Target: a bacterial thioesterase

Target sequence: MNNTELQTYLHTHIPLSAAMQVEVREATPEYIELHAPLAPNVNHRGTAFGGSIATLATLAGWSLLRVRLDGMEPLPHLVIQRNTMEFMRPIPGAFSARVHFPADADWPGFQAKLAERGKAKLSLQVEVLSDGAVAARLDGVFVALTV

Starting minibinder sequence: SLLNVGTVEEAQEVLEEILMAFINDDDDSDPESENARLVRALSDEQIATLNDVLDNHVGEDGFYRQFFPTPQEFAQLMERIFSLYRQ

A model of the two together, with the target as the first chain:
Amino acid sequence: MNNTELQTYLHTHIPLSAAMQVEVREATPEYIELHAPLAPNVNHRGTAFGGSIATLATLAGWSLLRVRLDGMEPLPHLVIQRNTMEFMRPIPGAFSARVHFPADADWPGFQAKLAERGKAKLSLQVEVLSDGAVAARLDGVFVALTV
Amino acid sequence: SLLNVGTVEEAQEVLEEILMAFINDDDDSDPESENARLVRALSDEQIATLNDVLDNHVGEDGFYRQFFPTPQEFAQLMERIFSLYRQ
Repeated sequence: MNNTELQTYLHTHIPLSAAMQVEVREATPEYIELHAPLAPNVNHRGTAFGGSIATLATLAGWSLLRVRLDGMEPLPHLVIQRNTMEFMRPIPGAFSARVHFPADADWPGFQAKLAERGKAKLSLQVEVLSDGAVAARLDGVFVALTV
Repeated sequence: SLLNVGTVEEAQEVLEEILMAFINDDDDSDPESENARLVRALSDEQIATLNDVLDNHVGEDGFYRQFFPTPQEFAQLMERIFSLYRQ
């Protein structure tokens, strides 16, 4: 999946991502970067709404696995089991969520568990940036399910 | 036992509990996991009742709708879970 394909997929299947004006800036098996403008995501104080920040981070982690699982038949279902958000500073403008595929992850083991047991999990760390600095972080456990 | 399937509502709750335990278990190879214990506690009669609910009632109101677009996909996963932890 390239940037345009993933963005269309998100907007089509997760209509909230369209309302947030989520833009895919990079989509590879190793790295996802999503972007959102302030305006549709603003709170009463003129900064980014915490729910939108958490949503963009969740979508980034979700998208990394979606890209990695692309082409599987049947396509596995992706859910989040748990996340922890840390909000470090207010975000007074546009913001981006980025996630790297973990260097220490056992992808072949993930695929084997998914094929053999119908479930596999991946822990991801997603950073949310504003004006070049990390302003929030999500630690999430994402679950792939297949029949 | 924690497992009562005497009504459709009770059976749906048991199916949801098993699905959530499966999703939440971090070590699904562990024979002492919560999901393994829940599934092994079911009698063959209880499994038959749960399968009847999967066939006839699950399309209405399941917690599974948060994860699956169709009751058929949910039923297929539940069958896999039963196979993983029962003979």

All structures and binding effects described here are computed predictions, not measurements.

## Step 1: D28Q

Problem: Binder loop residue D28 forms salt bridges with target R117 and K119, and also meets R117 through packing and a backbone hydrogen bond. What does D28Q do?

Solution: Predicted affinity falls, and the starting design remains the incumbent. The variant has no reliable placement, probably because neutral glutamine cannot form those salt bridges.

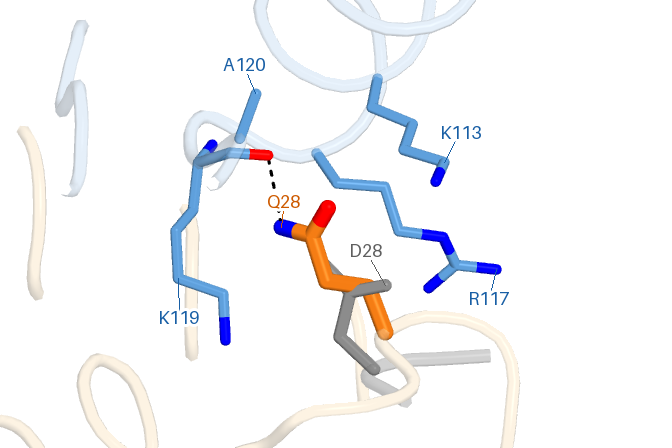
D28Q near target R117 and K119, with the old side chain gray, the new one orange and target residues blue. Only one of the repeated predictions is pictured each time, with dashes for its possible hydrogen bonds; the text counts only contacts that most of the models share.

## Step 2: R80Y

Problem: R80, in binder helix 5, lies against target G118 and hydrogen-bonds to the backbone of T146. How does R80Y fare?

Solution: It is predicted to be strongly deleterious, with no clear binding mode. A rigid ring likely cannot mimic arginine's flexible reach toward the target backbone.

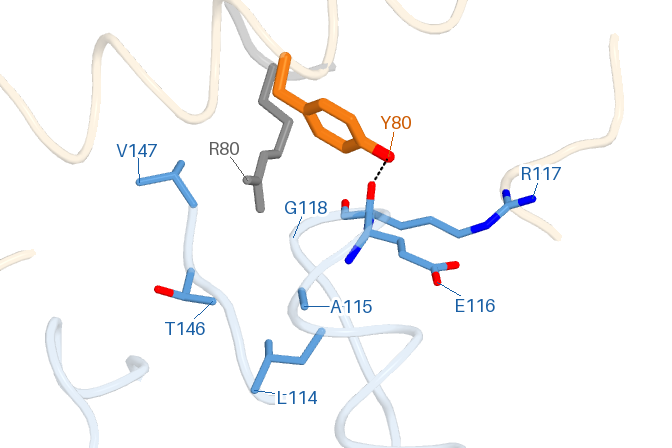
R80Y beside target G118, T146 and V147.

## Step 3: D28A+F68N

Problem: Binder D28 pairs with target R117 and K119, while binder loop residue F68 covers target H77 and L145. What follows from D28A+F68N?

Solution: The pair comes out far behind in the prediction, and its docking is uncertain. Lost charge and lost aromatic packing could each contribute.

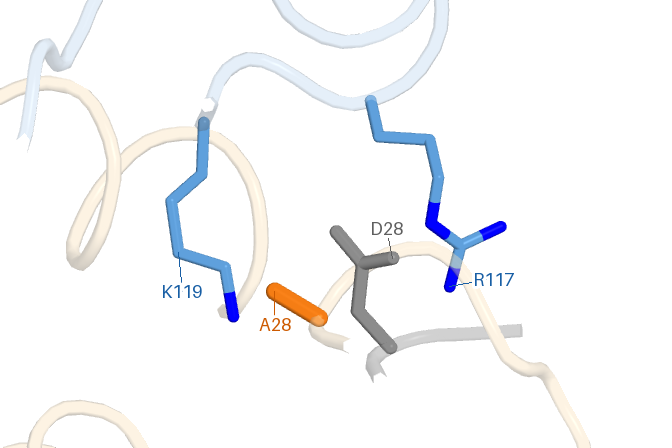
D28A, overlaid on the earlier design's pose, with target R117 and K119.

## Step 4: F67I

Problem: F67, in binder helix 4, rests on target V79. What is the effect of F67I?

Solution: The edit is predicted to be neutral and is not kept. Isoleucine still meets V79, suggesting that this hydrophobic contact needs no ring.

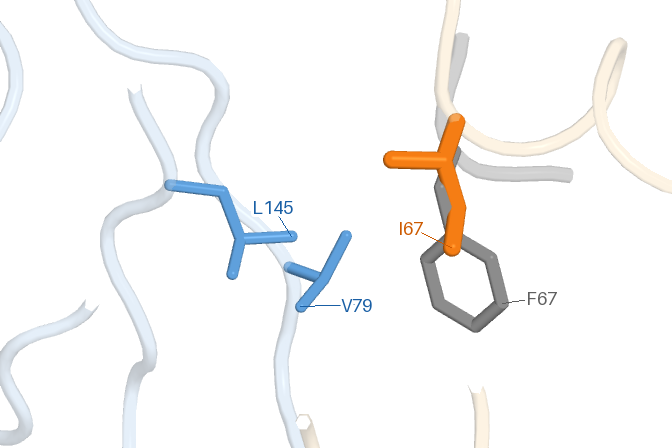
F67I with target V79 and L145.

## Step 5: S29D

Problem: Binder loop residue S29 only grazes target R117. Does S29D change anything?

Solution: Predicted affinity is about level, so serine stays. Aspartate is just as peripheral, apparently too loosely placed to exploit the arginine's charge.

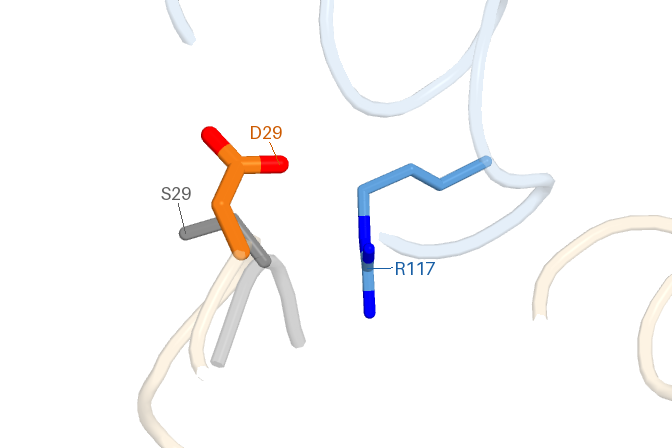
S29D near target R117.

## Step 6: F22D

Problem: F22, in binder helix 1, leans on target K119 and L145 and makes a backbone hydrogen bond to K119. What happens with F22D?

Solution: Predicted affinity falls sharply, and no dependable complex emerges. Aspartate is presumably too short and polar to cover the leucine and the lysine's hydrocarbon stem.

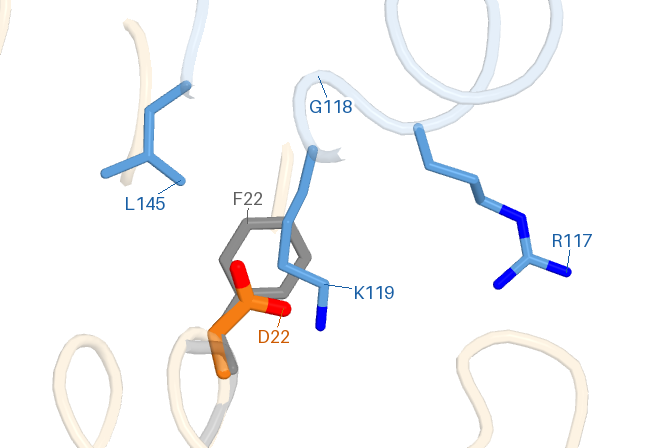
F22D beside target K119 and L145.

## Step 7: D28P

Problem: Besides its salt bridges, binder D28 has a backbone hydrogen bond to target R117. How does the loop respond to D28P?

Solution: The edit is predicted to weaken binding greatly, leaving the pose unresolved. Proline lacks both the charge and a backbone NH, and it may also distort the loop.

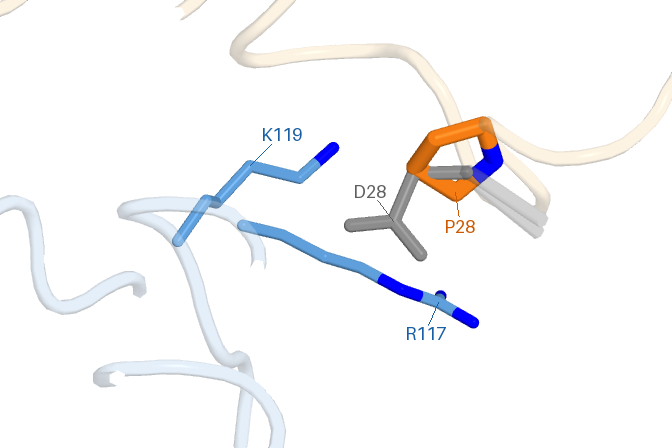
D28P with target R117 and K119.

## Step 8: N24W+F68L

Problem: N24, in binder helix 1, hydrogen-bonds to target Q81 and has backbone bonds to Q81 and K121. Binder F68 contacts target H77 and L145. Where does N24W+F68L land?

Solution: It roughly ties in the prediction and is set aside. W24 keeps the K121 bond and trades its Q81 bonds for packing, while L68 retains only H77. Both edits may be tolerated, or their effects may cancel.

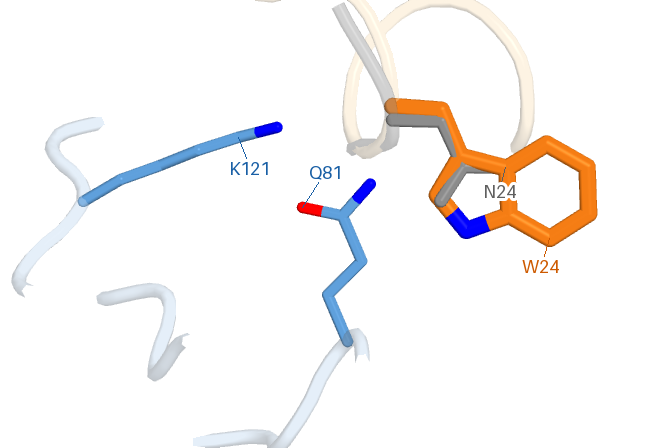
N24W with target Q81 and K121.

## Step 9: N24H

Problem: With binder N24 still bonded to target Q81 and K121, what does N24H do?

Solution: It is predicted to be neutral, and asparagine remains. Histidine lies against Q81, hydrogen-bonds to it and preserves the backbone bond to K121, which may explain the tolerance.

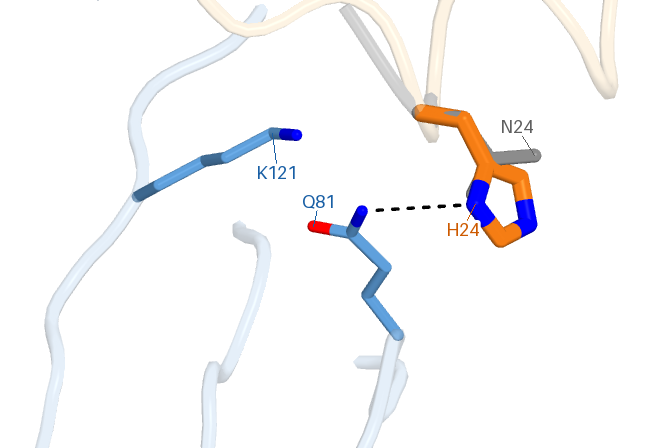
N24H beside target Q81 and K121.

## Step 10: I23E

Problem: I23, in binder helix 1, touches target L145 and makes a backbone hydrogen bond to K121. How does I23E compare?

Solution: It is far inferior by the score and cannot be placed reliably. Burying a carboxylate against a hydrophobic patch is the likely cost.

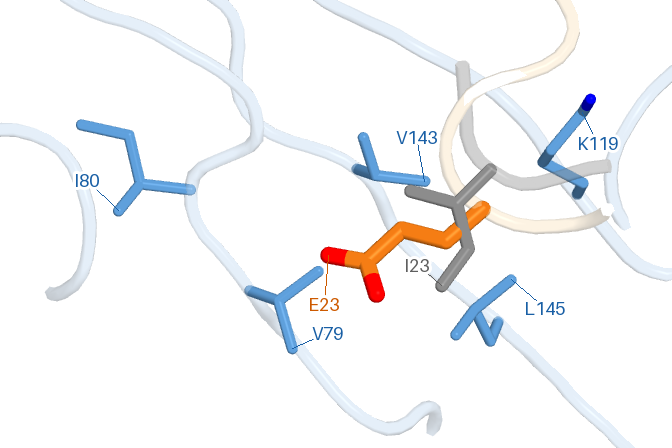
I23E near target V79, V143 and L145.

## Step 11: L77M

Problem: L77, in binder helix 5, only brushes target G118, T146 and V147. What comes of L77M?

Solution: Predicted affinity rises, and this variant becomes the incumbent. M77 settles against target L145, T146 and V147. Its longer, unbranched chain probably reaches a surface that leucine cannot.

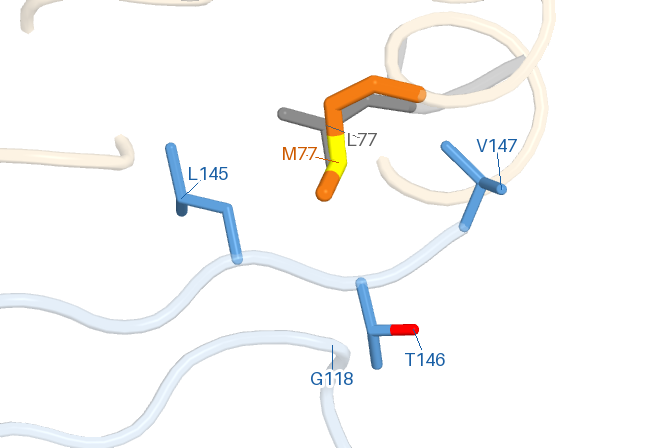
L77M with target L145, T146 and V147.

## Step 12: M77D

Problem: Binder M77 now sits against target L145, T146 and V147. What does M77D do there?

Solution: It is predicted to be strongly deleterious, and the bound arrangement is uncertain. Short, charged aspartate seems to offer neither the reach nor the nonpolar surface that suits this site.

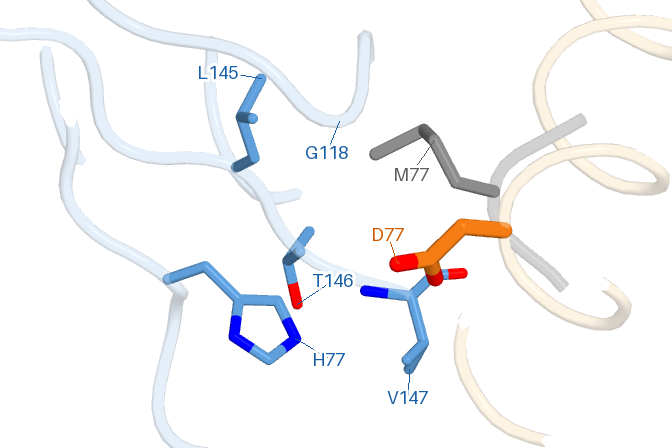
M77D near target L145, T146 and V147.

## Step 13: N51E

Problem: N51, in binder helix 3, has no lasting contact with the target. Does N51E matter?

Solution: Predicted binding is essentially unchanged, and the edit is dropped. Glutamate also makes no regular contact, so its charge presumably finds no partner.

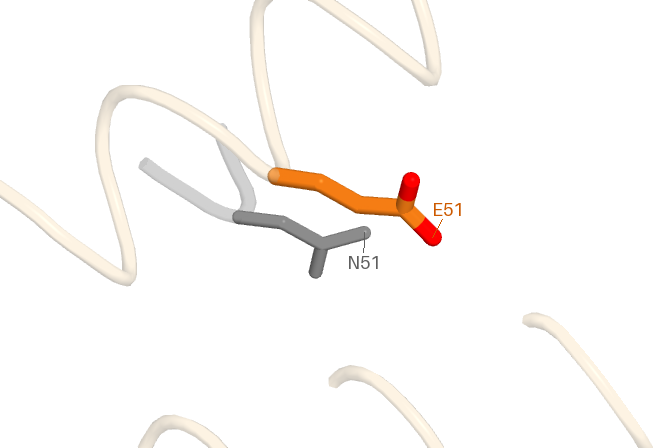
N51E, with no target residue close enough to draw.

## Step 14: D28P

Problem: In the M77 incumbent, binder D28 holds target R117 by a salt bridge, packing and a backbone hydrogen bond. How does D28P fare in this setting?

Solution: It comes out behind in the prediction. Proline still touches R117, but both polar interactions vanish, as does the hydrogen bond from binder Y85 to R117. D28 may therefore help position that arginine for another partner.

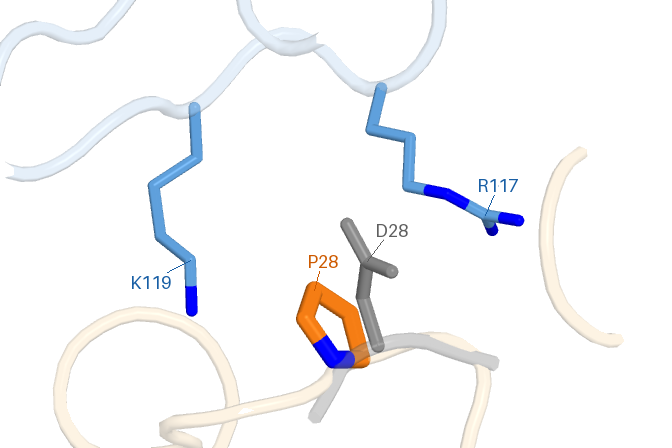
D28P beside target R117 and K119.

## Step 15: M77L+R80H

Problem: Binder M77 contacts target L145, T146 and V147. Binder R80 rests on target G118 and hydrogen-bonds to the backbone of A115, T146 and V147. What about M77L+R80H?

Solution: Predicted affinity falls steeply, with no trustworthy pose. M77L undoes the gain of step 11, and histidine is probably too short for arginine's bonds, though R80H is not tested on the incumbent alone.

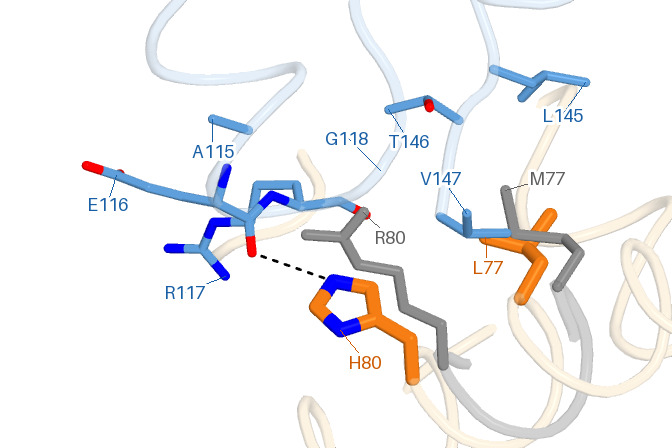
M77L+R80H with target A115, G118, L145, T146 and V147.

## Step 16: I23F+N35S

Problem: Binder I23 meets target L145 and has a backbone bond to K121, whereas N35, in binder helix 2, has no stable target contact. What results from I23F+N35S?

Solution: The pair is predicted to strengthen binding greatly, and both edits enter the incumbent. F23 keeps the K121 bond and spreads over target V79, Q81 and V143, while binder D28 gains packing and a salt bridge with target K119. S35 remains uninvolved, so the ring's broader coverage of the strands is the likelier cause, although neither edit is tested alone.

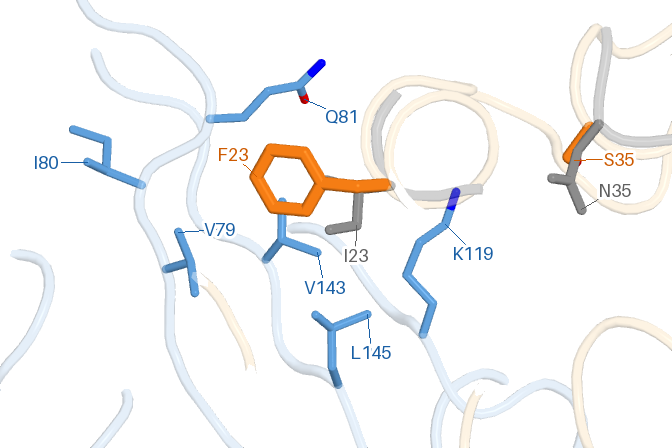
I23F+N35S, with target V79, Q81, V143 and L145.

## Step 17: F68S+E73L

Problem: Binder F68 covers target H77 and L145, and E73, in binder helix 5, hydrogen-bonds to that same histidine. How does F68S+E73L perform?

Solution: It is far inferior by the score. S68 scarcely reaches H77, and L73 lies on target V147 instead. Binder R80 gains a bond to the V147 backbone, but binder N24 loses its bond to target K121, and binder D28 and M77 lose packing with target K119 and V147, respectively. Releasing H77 may shift the whole interface, though the two edits cannot be separated.

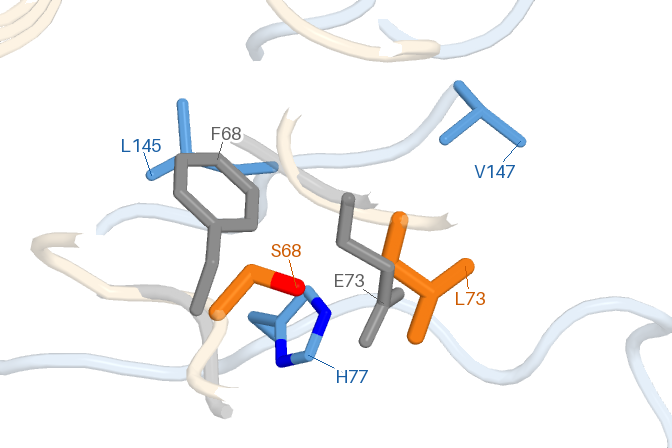
F68S+E73L near target H77, L145 and V147.

## Step 18: L19F

Problem: L19, in binder helix 1, makes no consistent target contact. What does L19F do?

Solution: It is predicted to be beneficial and is kept. F19 only skims target L145, but binder F23 now packs against L145, and binder E73 against target V147. The ring's own contact hardly explains the gain; it may act by repositioning other side chains.

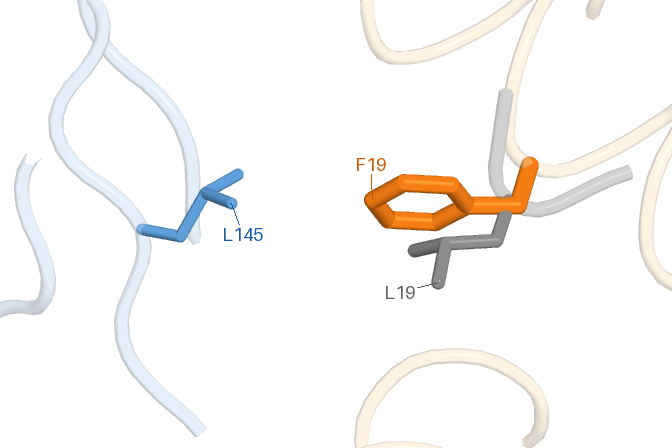
L19F near target L145.

## What the target wants

The best design carries L19F+I23F+N35S+L77M and comes out far ahead of the start in the prediction, with a confidently modelled interface.

Final sequence: SLLNVGTVEEAQEVLEEIFMAFFNDDDDSDPESESARLVRALSDEQIATLNDVLDNHVGEDGFYRQFFPTPQEFAQMMERIFSLYRQ

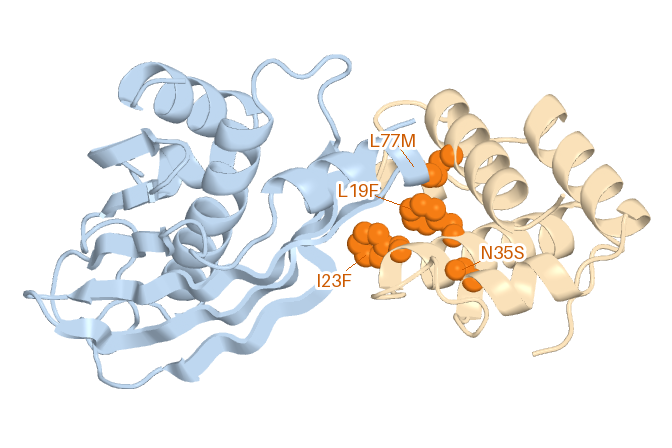
The final complex, with the target pale blue, the binder pale orange and side chains that differ from the start as orange spheres.

The predictions favor hydrophobic cover over the target strands at V79, V143 and L145. Binder F23 and F68 supply rings, position 67 accepts phenylalanine or isoleucine, and M77 extends the cover toward target V147. Binder F22 lies along target K119, and phenylalanine at binder position 19 seems to help indirectly.

Around this patch, they favor acidic binder residues D26 and D28 facing target R82, R117, K119 and K121, and arginine at binder position 80 to reach the target backbone. Backbone hydrogen bonds from binder residues 22 to 25 and the contacts around target H77 complete the modelled interface, while binder positions 24, 29 and 51 tolerate the edits tried.

The predictions disfavor acids at binder positions 22, 23 and 77, removing the charge of D28, replacing R80 with a ring, and combinations that make binder position 68 small and polar.